The starting design is a nanobody modelled against a DUF493 domain-containing protein from Cytophagales. Its CDR3 loop lies against the target's helices, while CDR2 and one face of the framework cover neighboring strand and loop residues.

Target: MAERENRYASFREKLEIEYTWPSAYTFKFIVPQGNEEKVRELFPESEVLEKKSSKGNYTSLTARVMAESSDAIIEVYVRAQHIEGLIAL

Starting nanobody: EVQLQASGGGFVQPGGSLRLSCAASGYTLSNYNVGWFRQAPGKEREFVSAIIRGSSTITYYADSVKGRFTISRDNSKNTVYLQMNSLRAEDTATYYCAPLGVYYPPSLPNSYDYWGQGTQVTVSS

Structure prediction before any mutation:
Amino acid sequence: MAERENRYASFREKLEIEYTWPSAYTFKFIVPQGNEEKVRELFPESEVLEKKSSKGNYTSLTARVMAESSDAIIEVYVRAQHIEGLIAL
Amino acid sequence: EVQLQASGGGFVQPGGSLRLSCAASGYTLSNYNVGWFRQAPGKEREFVSAIIRGSSTITYYADSVKGRFTISRDNSKNTVYLQMNSLRAEDTATYYCAPLGVYYPPSLPNSYDYWGQGTQVTVSS
Repeated sequence: MAERENRYASFREKLEIEYTWPSAYTFKFIVPQGNEEKVRELFPESEVLEKKSSKGNYTSLTARVMAESSDAIIEVYVRAQHIEGLIAL
Repeated sequence: EVQLQASGGGFVQPGGSLRLSCAASGYTLSNYNVGWFRQAPGKEREFVSAIIRGSSTITYYADSVKGRFTISRDNSKNTVYLQMNSLRAEDTATYYCAPLGVYYPPSLPNSYDYWGQGTQVTVSS
């Protein structure tokens, strides 16, 4: 909790400046092909739009959620960081 | 805060080539995922390419540039490159490089947050 708070403090501040909660937030991720399900598990109640690379070995995933707070958004990124090869856009 | 500087842009005819450079001062660039993005006037910033940190080099490319652009890393020069071949008019944009955060995205959706001034690439006959 404390390490997470320190690591995300600047990002949380930017979120609070840009948004008033609740608010729509769009997550965009790129993952190696084969890791799509791990990203879908981050959003069990939301639609996740996938676009597979036609010539590459990755998939782009987009999820639009109604976020209740900055912490709700940060929690998704905390969980996402464990997905090998993931890039958050 | 880590800030990367893109350079190497210029004017080129369709079919031509340019190599962009992405450098950091005071940081070991091999410790970061690095991404290239571009933005044309009046359009949203778009992802171009990325290279993942580590000993095993993983790269990603947008479909619009795959096969024409190559991202690479030279750790001895502490630099990431974007080799752009077979350039087209639609590649005209300001190109930016940025560290891709391990924990969160480099900028927020709908934000005007930039990673430096970028470098202009103009492809015109």

Numbering runs sequentially along each chain, without an antibody scheme. All structures and binding changes here are computed predictions, not observations.

The binder's Y103, Y104, P105 and L108 cover a helical surface that includes the target's Y8, F11, L15 and Y77. Binder residues F37, F47, I52, Y60 and L100 surround the target's I30, I87 and L89, and D63 hydrogen-bonds to the target's S53 and S54. Each mutant is built on the working design, the best so far, and compared with it.

## The CDR3 tyrosines and P109

Binder Y103 touches the target's R7, Y8 and Q81, Y104 touches Y8, F11 and Y77, and P109 rests on Y25. How does Y103M/Y104F/P109L compare with the start?

It probably matches it. M103 keeps R7 and Y8, F104 keeps only F11, and L109 has no stable partner. The tyrosines' full set of contacts seems dispensable.

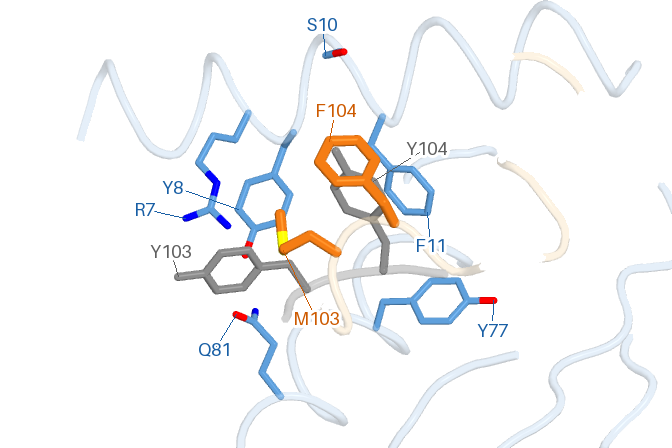
Y103M and Y104F near target R7, Y8, F11 and Y77, with old side chains gray, new ones orange and target residues blue. These views use one predicted model apiece and draw its polar contacts as dashes; a bond that most other predictions lack is treated as absent in the text.

## The tyrosines and D113

What is the likely effect of Y103K/Y104W/D113E, which replaces the same tyrosines and a CDR3 aspartate with no lasting target contact?

Likely a loss in binding. The mutant cannot be placed reliably, so there are no contacts to explain it. Lysine near the target's R7 or tryptophan's bulk could be responsible.

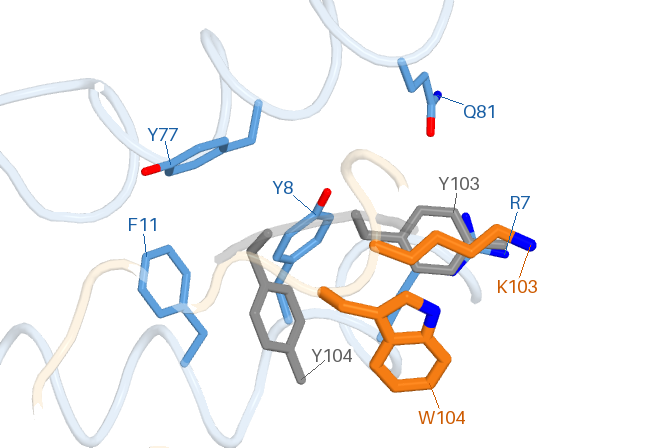
Y103K and Y104W with target R7, Y8, F11, Y77 and Q81.

## Position 105

Binder P105 sits against the target's F11, Y77, A88 and L89. What is the expected outcome of P105A?

Probably unchanged binding. Alanine only grazes Y77, and both binder tyrosines lose contact with the target's Y8. Despite its central position, the proline appears replaceable.

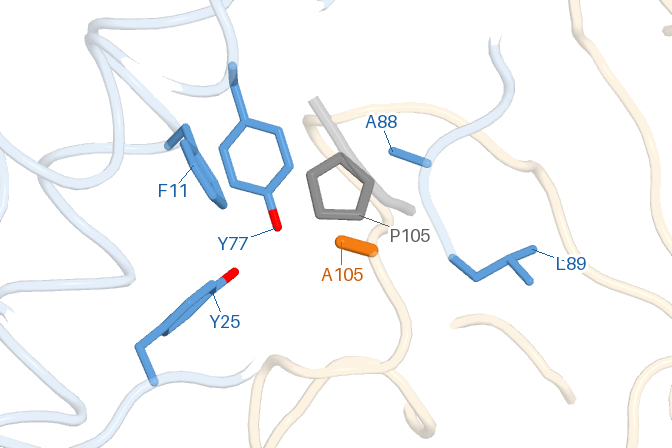
P105A among target F11, Y77, A88 and L89.

## Along CDR3

Binder V102 brushes the target's Q81, Y103 leans on R7, Y8 and Q81, and S107 has no regular partner. Which way does affinity move with V102P/Y103E/S107N?

Upward, in the prediction, and this becomes the working design. P102 rests on the target's Y77 and Q81, and E103 forms a salt bridge with R7. N107 touches L89, and its amide can reach polar groups, giving hydrogen bonds to Y25 and the T26 backbone. Any of the three substitutions may contribute.

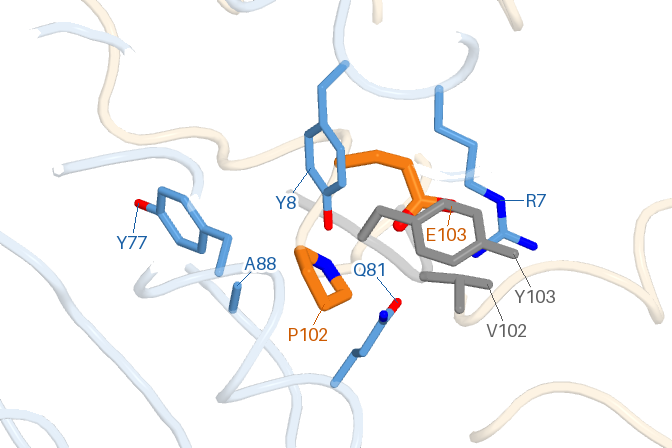
V102P and Y103E near target R7, Y8, Y77 and Q81.

## Both sides of the loop

Binder G101 grazes the target's A88, L108 touches F11 and L15, and N110 touches K14. Does G101A/L108I/N110G damage the interface?

No, binding likely holds. I108 trades L15 for Y25, A101 has no stable contact, and G110 scarcely reaches K14. Small gains and losses may cancel.

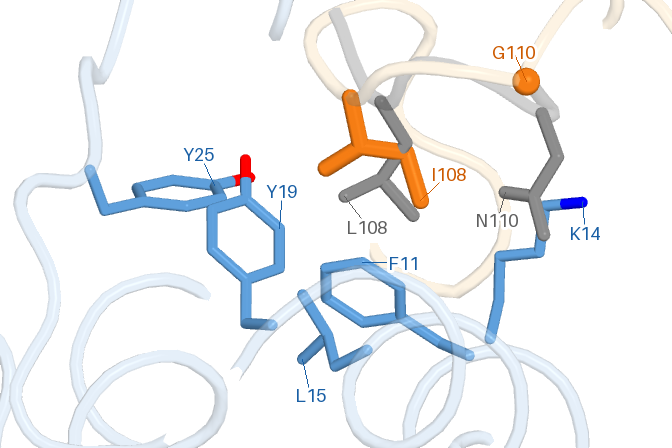
L108I and N110G near target F11, K14, L15 and Y25.

## Position 100

Binder L100, in CDR3, lies against the target's I87. How does L100Y compare with the working design?

It probably underperforms. Tyrosine reaches A88 and L89 as well as I87, but binder F37 loses L89 and binder E1 loses its salt bridge to the target's K14. The larger ring may shift the fit, so extra contacts need not help.

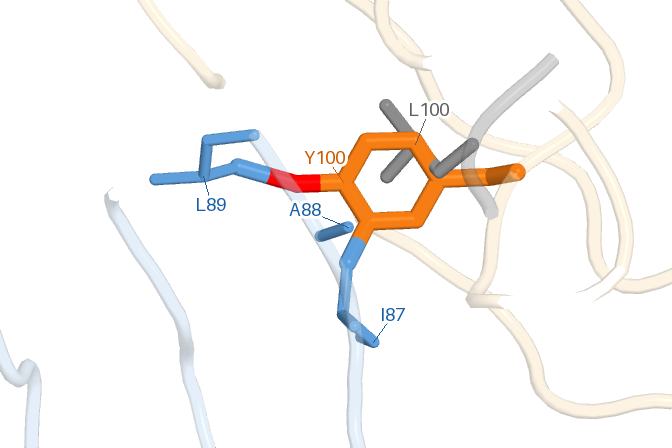
L100Y beside target I87, A88 and L89.

## CDR2 and late CDR3

Binder I52, in CDR2, touches the target's G85 and I87, while L108 covers F11 and L15 and N110 meets K14. What is the likely effect of I52L/L108I/N110S?

Likely a gain in binding, and all three substitutions carry forward. L52 and S110 keep the old partners, while I108 adds the target's Y19 and Y25. That broader hydrophobic fit may help, although L108I brought no predicted gain in its earlier combination.

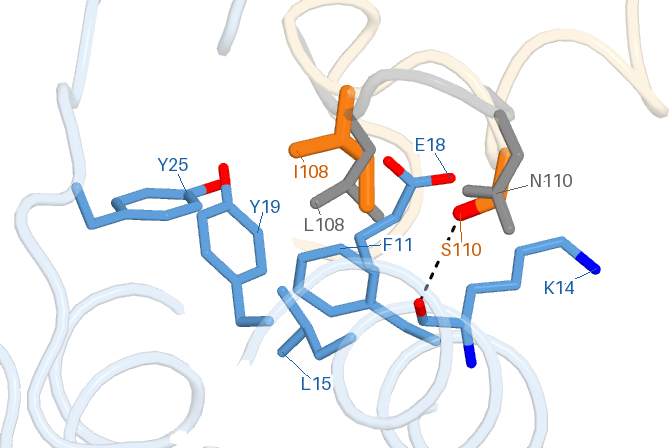
L108I and N110S near target F11, K14, L15, Y19 and Y25.

## Positions 50, 59 and 109

In CDR2, A50 just reaches the target's I87 and T59 has no steady partner. In CDR3, P109 now rests on the target's E18. What should we expect from A50L/T59N/P109D?

Probably greatly diminished binding. No dependable pose emerges. Crowding at position 50 and repulsion between D109 and E18 are plausible causes, but this mutant cannot separate them.

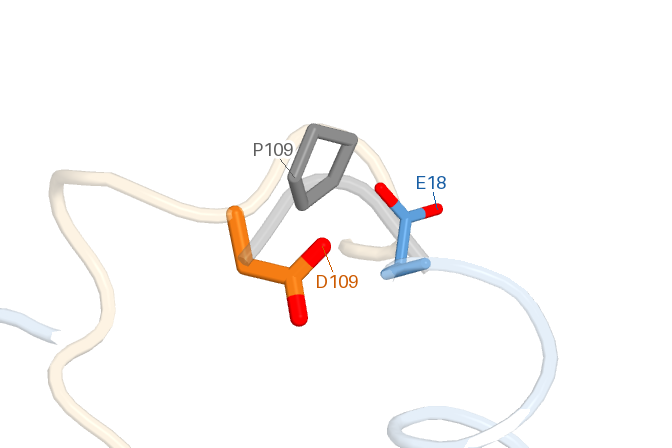
P109D near target E18, with the mutant laid onto the earlier design's pose.

## All three CDRs

Binder N33, in CDR1, touches the target's I87, L52 covers G85 and I87, and P109 meets E18. Which way does affinity move with N33D/L52G/P109D?

The model points downward. D33 still touches I87, but G52 hardly does, and D109 puts a negative charge close to E18. Lost hydrophobic cover and charge repulsion could both matter.

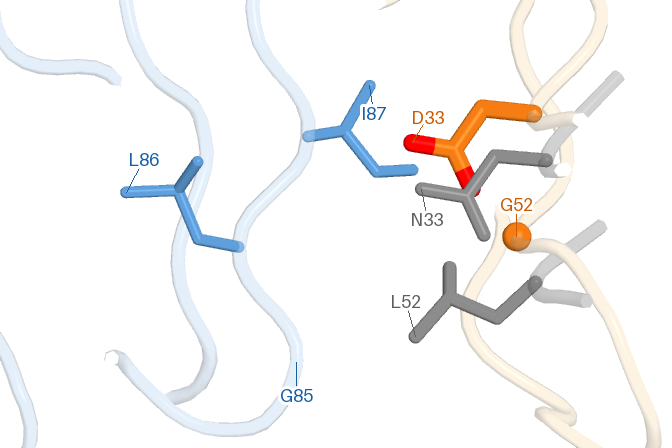
N33D and L52G beside target G85, L86 and I87.

## Position 106

Binder P106, in CDR3, rests on the target's L89. Does P106D damage the interface?

Yes, binding likely suffers. Aspartate forms a salt bridge with the target's K14, but binder N107 loses its hydrogen bonds to Y25 and T26, and P102 leaves Y77. The proline may support a loop shape worth more than the new charge pair.

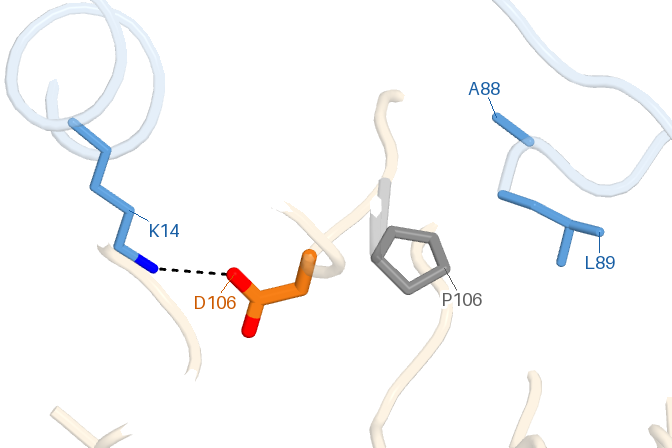
P106D with target K14, A88 and L89.

## L52 and two prolines

Binder L52 covers the target's G85 and I87, P105 touches F11 and Y77, and P109 touches E18. How does L52T/P105K/P109S compare with the working design?

It probably performs about the same. Threonine keeps leucine's partners, the K105 backbone hydrogen-bonds to the target's K14, and S109 skims E18. Binder P102 picks up F11, perhaps compensating for the missing P105.

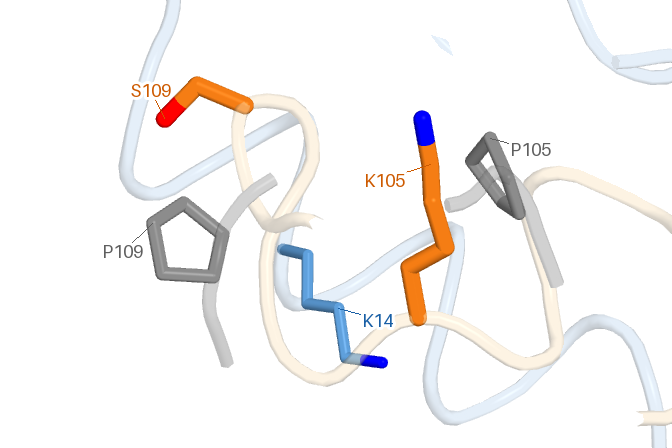
P105K and P109S with target K14, the old binder laid onto the new pose.

## Position 50

What is the likely effect of A50L alone, enlarging the CDR2 alanine that just reaches the target's I87?

Likely a loss in binding. Leucine contacts I87 more fully, but binder F37 loses L89, L52 loses G85, and Y60 loses its hydrogen bond to the G85 backbone. The extra bulk seems to push its neighbors off the target, which may explain part of the predicted drop with A50L/T59N/P109D.

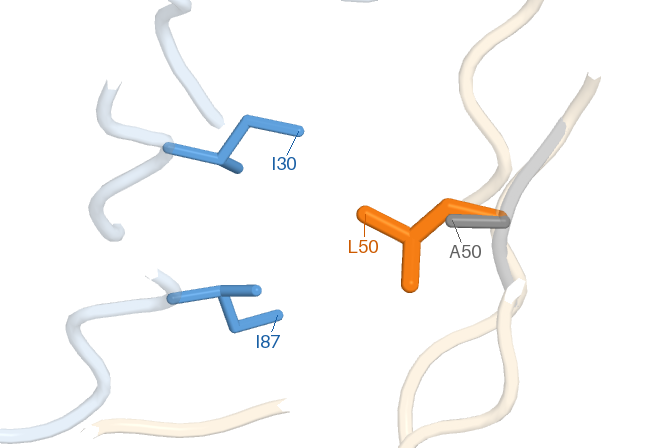
A50L near target I30 and I87, the old binder laid onto the new pose.

## Position 101

Binder G101 makes glancing contact with the target's A88. What is the expected outcome of G101L?

Probably unchanged binding. Leucine finds no lasting partner, suggesting that a side chain here points away from the target.

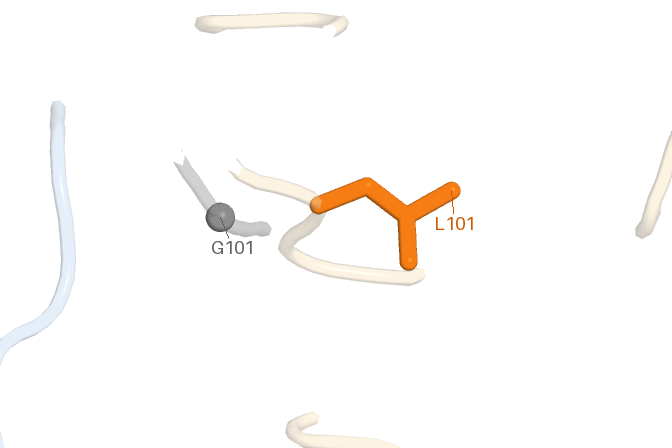
G101L, with no target residue close enough to draw.

## Positions 53, 107 and 108

Binder R53, in CDR2, lies near the target's like-charged R7. N107 hydrogen-bonds to the target's Y25 and T26, and I108 nestles among F11, L15, Y19 and Y25. Which way does affinity move with R53L/N107Y/I108T?

It is predicted to fall. L53 makes no stable contact, Y107 moves to F11, K14 and E18 without the hydrogen bonds, and T108 only brushes E18. Losing both polar and hydrophobic anchors probably outweighs any relief from repulsion.

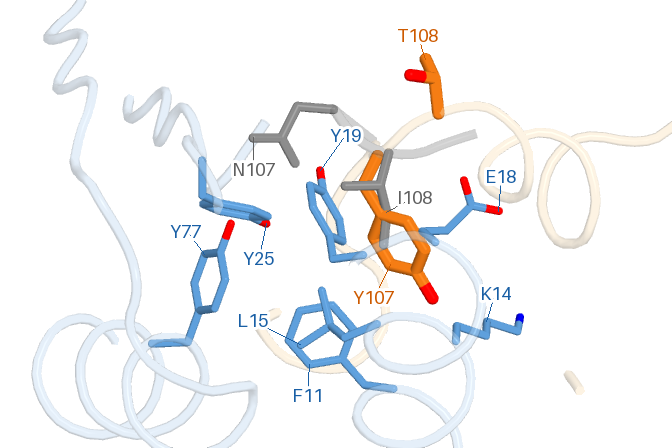
N107Y and I108T near target F11, K14, L15, E18, Y19 and Y25.

## A charge at 101

Does G101D, which puts an acid in place of the glycine grazing the target's A88, damage the interface?

No, binding likely holds. Like alanine and leucine here, aspartate makes no steady contact, so the position appears tolerant.

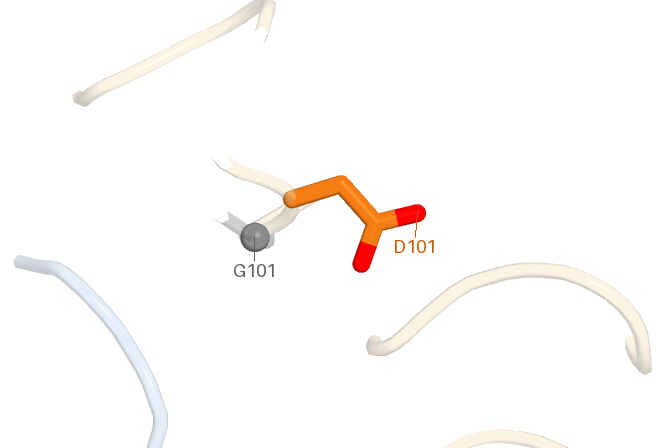
G101D, with no target residue near enough to show.

## A hydroxyl at 105

Binder P105 still lies against the target's F11 and Y77. How does P105S compare with the working design?

It probably outperforms it, and the substitution is kept. Serine itself only grazes the target's L89, but binder P102 gains F11, L100 gains L89, and G101 forms a backbone-to-backbone hydrogen bond with A88. The loop seems to settle differently. Removing proline is not a full explanation, since alanine and lysine gave no predicted gain in other backgrounds.

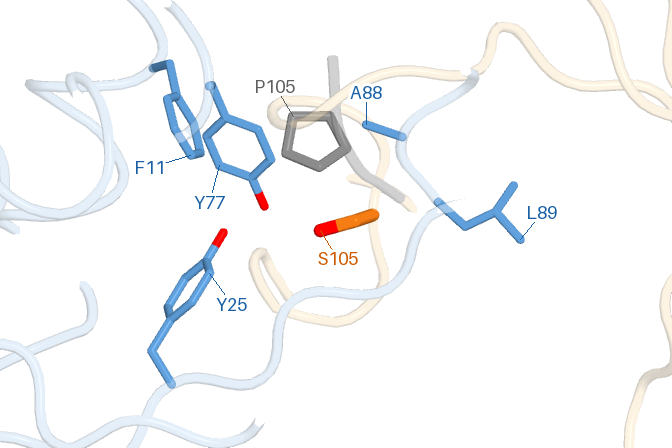
P105S near target F11, Y77, A88 and L89.

## Positions 102, 103 and 107

Binder P102 now covers the target's F11, Y77 and A88, and E103 touches F11. N107 hydrogen-bonds to Y25 and the T26 backbone, and through its own backbone to Y19. What is the likely effect of P102V/E103P/N107S?

Likely a loss in binding. V102 keeps F11 and Y77 but trades A88 for Y8, and P103 touches R7 and F11. S107 retains the bonds to Y19 and T26 but loses the one to Y25. That loss or a changed loop shape may be responsible.

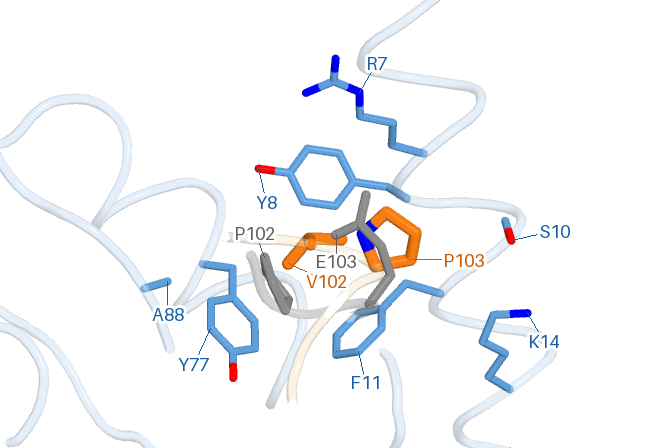
P102V and E103P near target R7, Y8, F11, Y77 and A88.

## What this target favors

The best design carries I52L/V102P/Y103E/P105S/S107N/L108I/N110S. It is predicted to bind far better than the start, though its modelled interface is only moderately certain.

Final nanobody: EVQLQASGGGFVQPGGSLRLSCAASGYTLSNYNVGWFRQAPGKEREFVSAILRGSSTITYYADSVKGRFTISRDNSKNTVYLQMNSLRAEDTATYYCAPLGPEYSPNIPSSYDYWGQGTQVTVSS

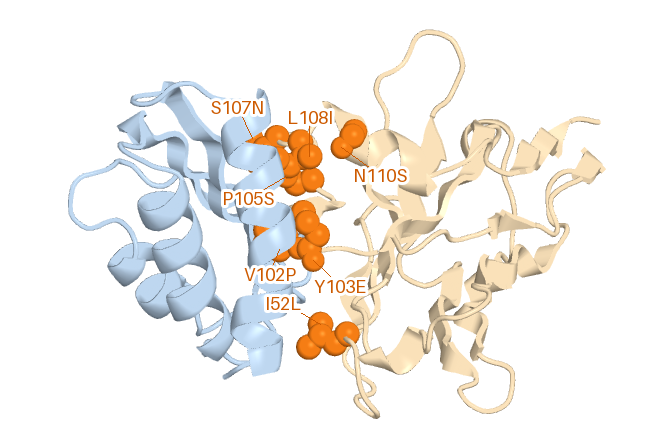
The final complex, with the target pale blue, the binder pale orange and side chains that differ from the start as orange spheres.

The predictions favor hydrophobic cover of modest size on two patches. On the target's helices, binder P102 covers F11 and Y77, and I108 covers F11 and L15. Around the target's I30, I87 and L89, the cover comes from binder F47, L52, Y60 and L100. The framework contacts, including D63's hydrogen bonds to the target's S54, persist, though those residues were never varied.

Between the patches, the predictions favor asparagine at binder position 107, bonding to the target's Y25 and T26, supported by proline at 106 and serine at 105. Position 101 accepts varied side chains. Salt bridges are a poor guide: E103's bridge to the target's R7 is absent from the final model, and D106's bridge to K14 comes with weaker predicted binding.

The predictions argue against extra bulk at binder positions 50 and 100. Less certainly, because these substitutions came in groups, they also disfavor glycine at 52, tyrosine at 107, threonine at 108 and an acid at 109 beside the target's E18.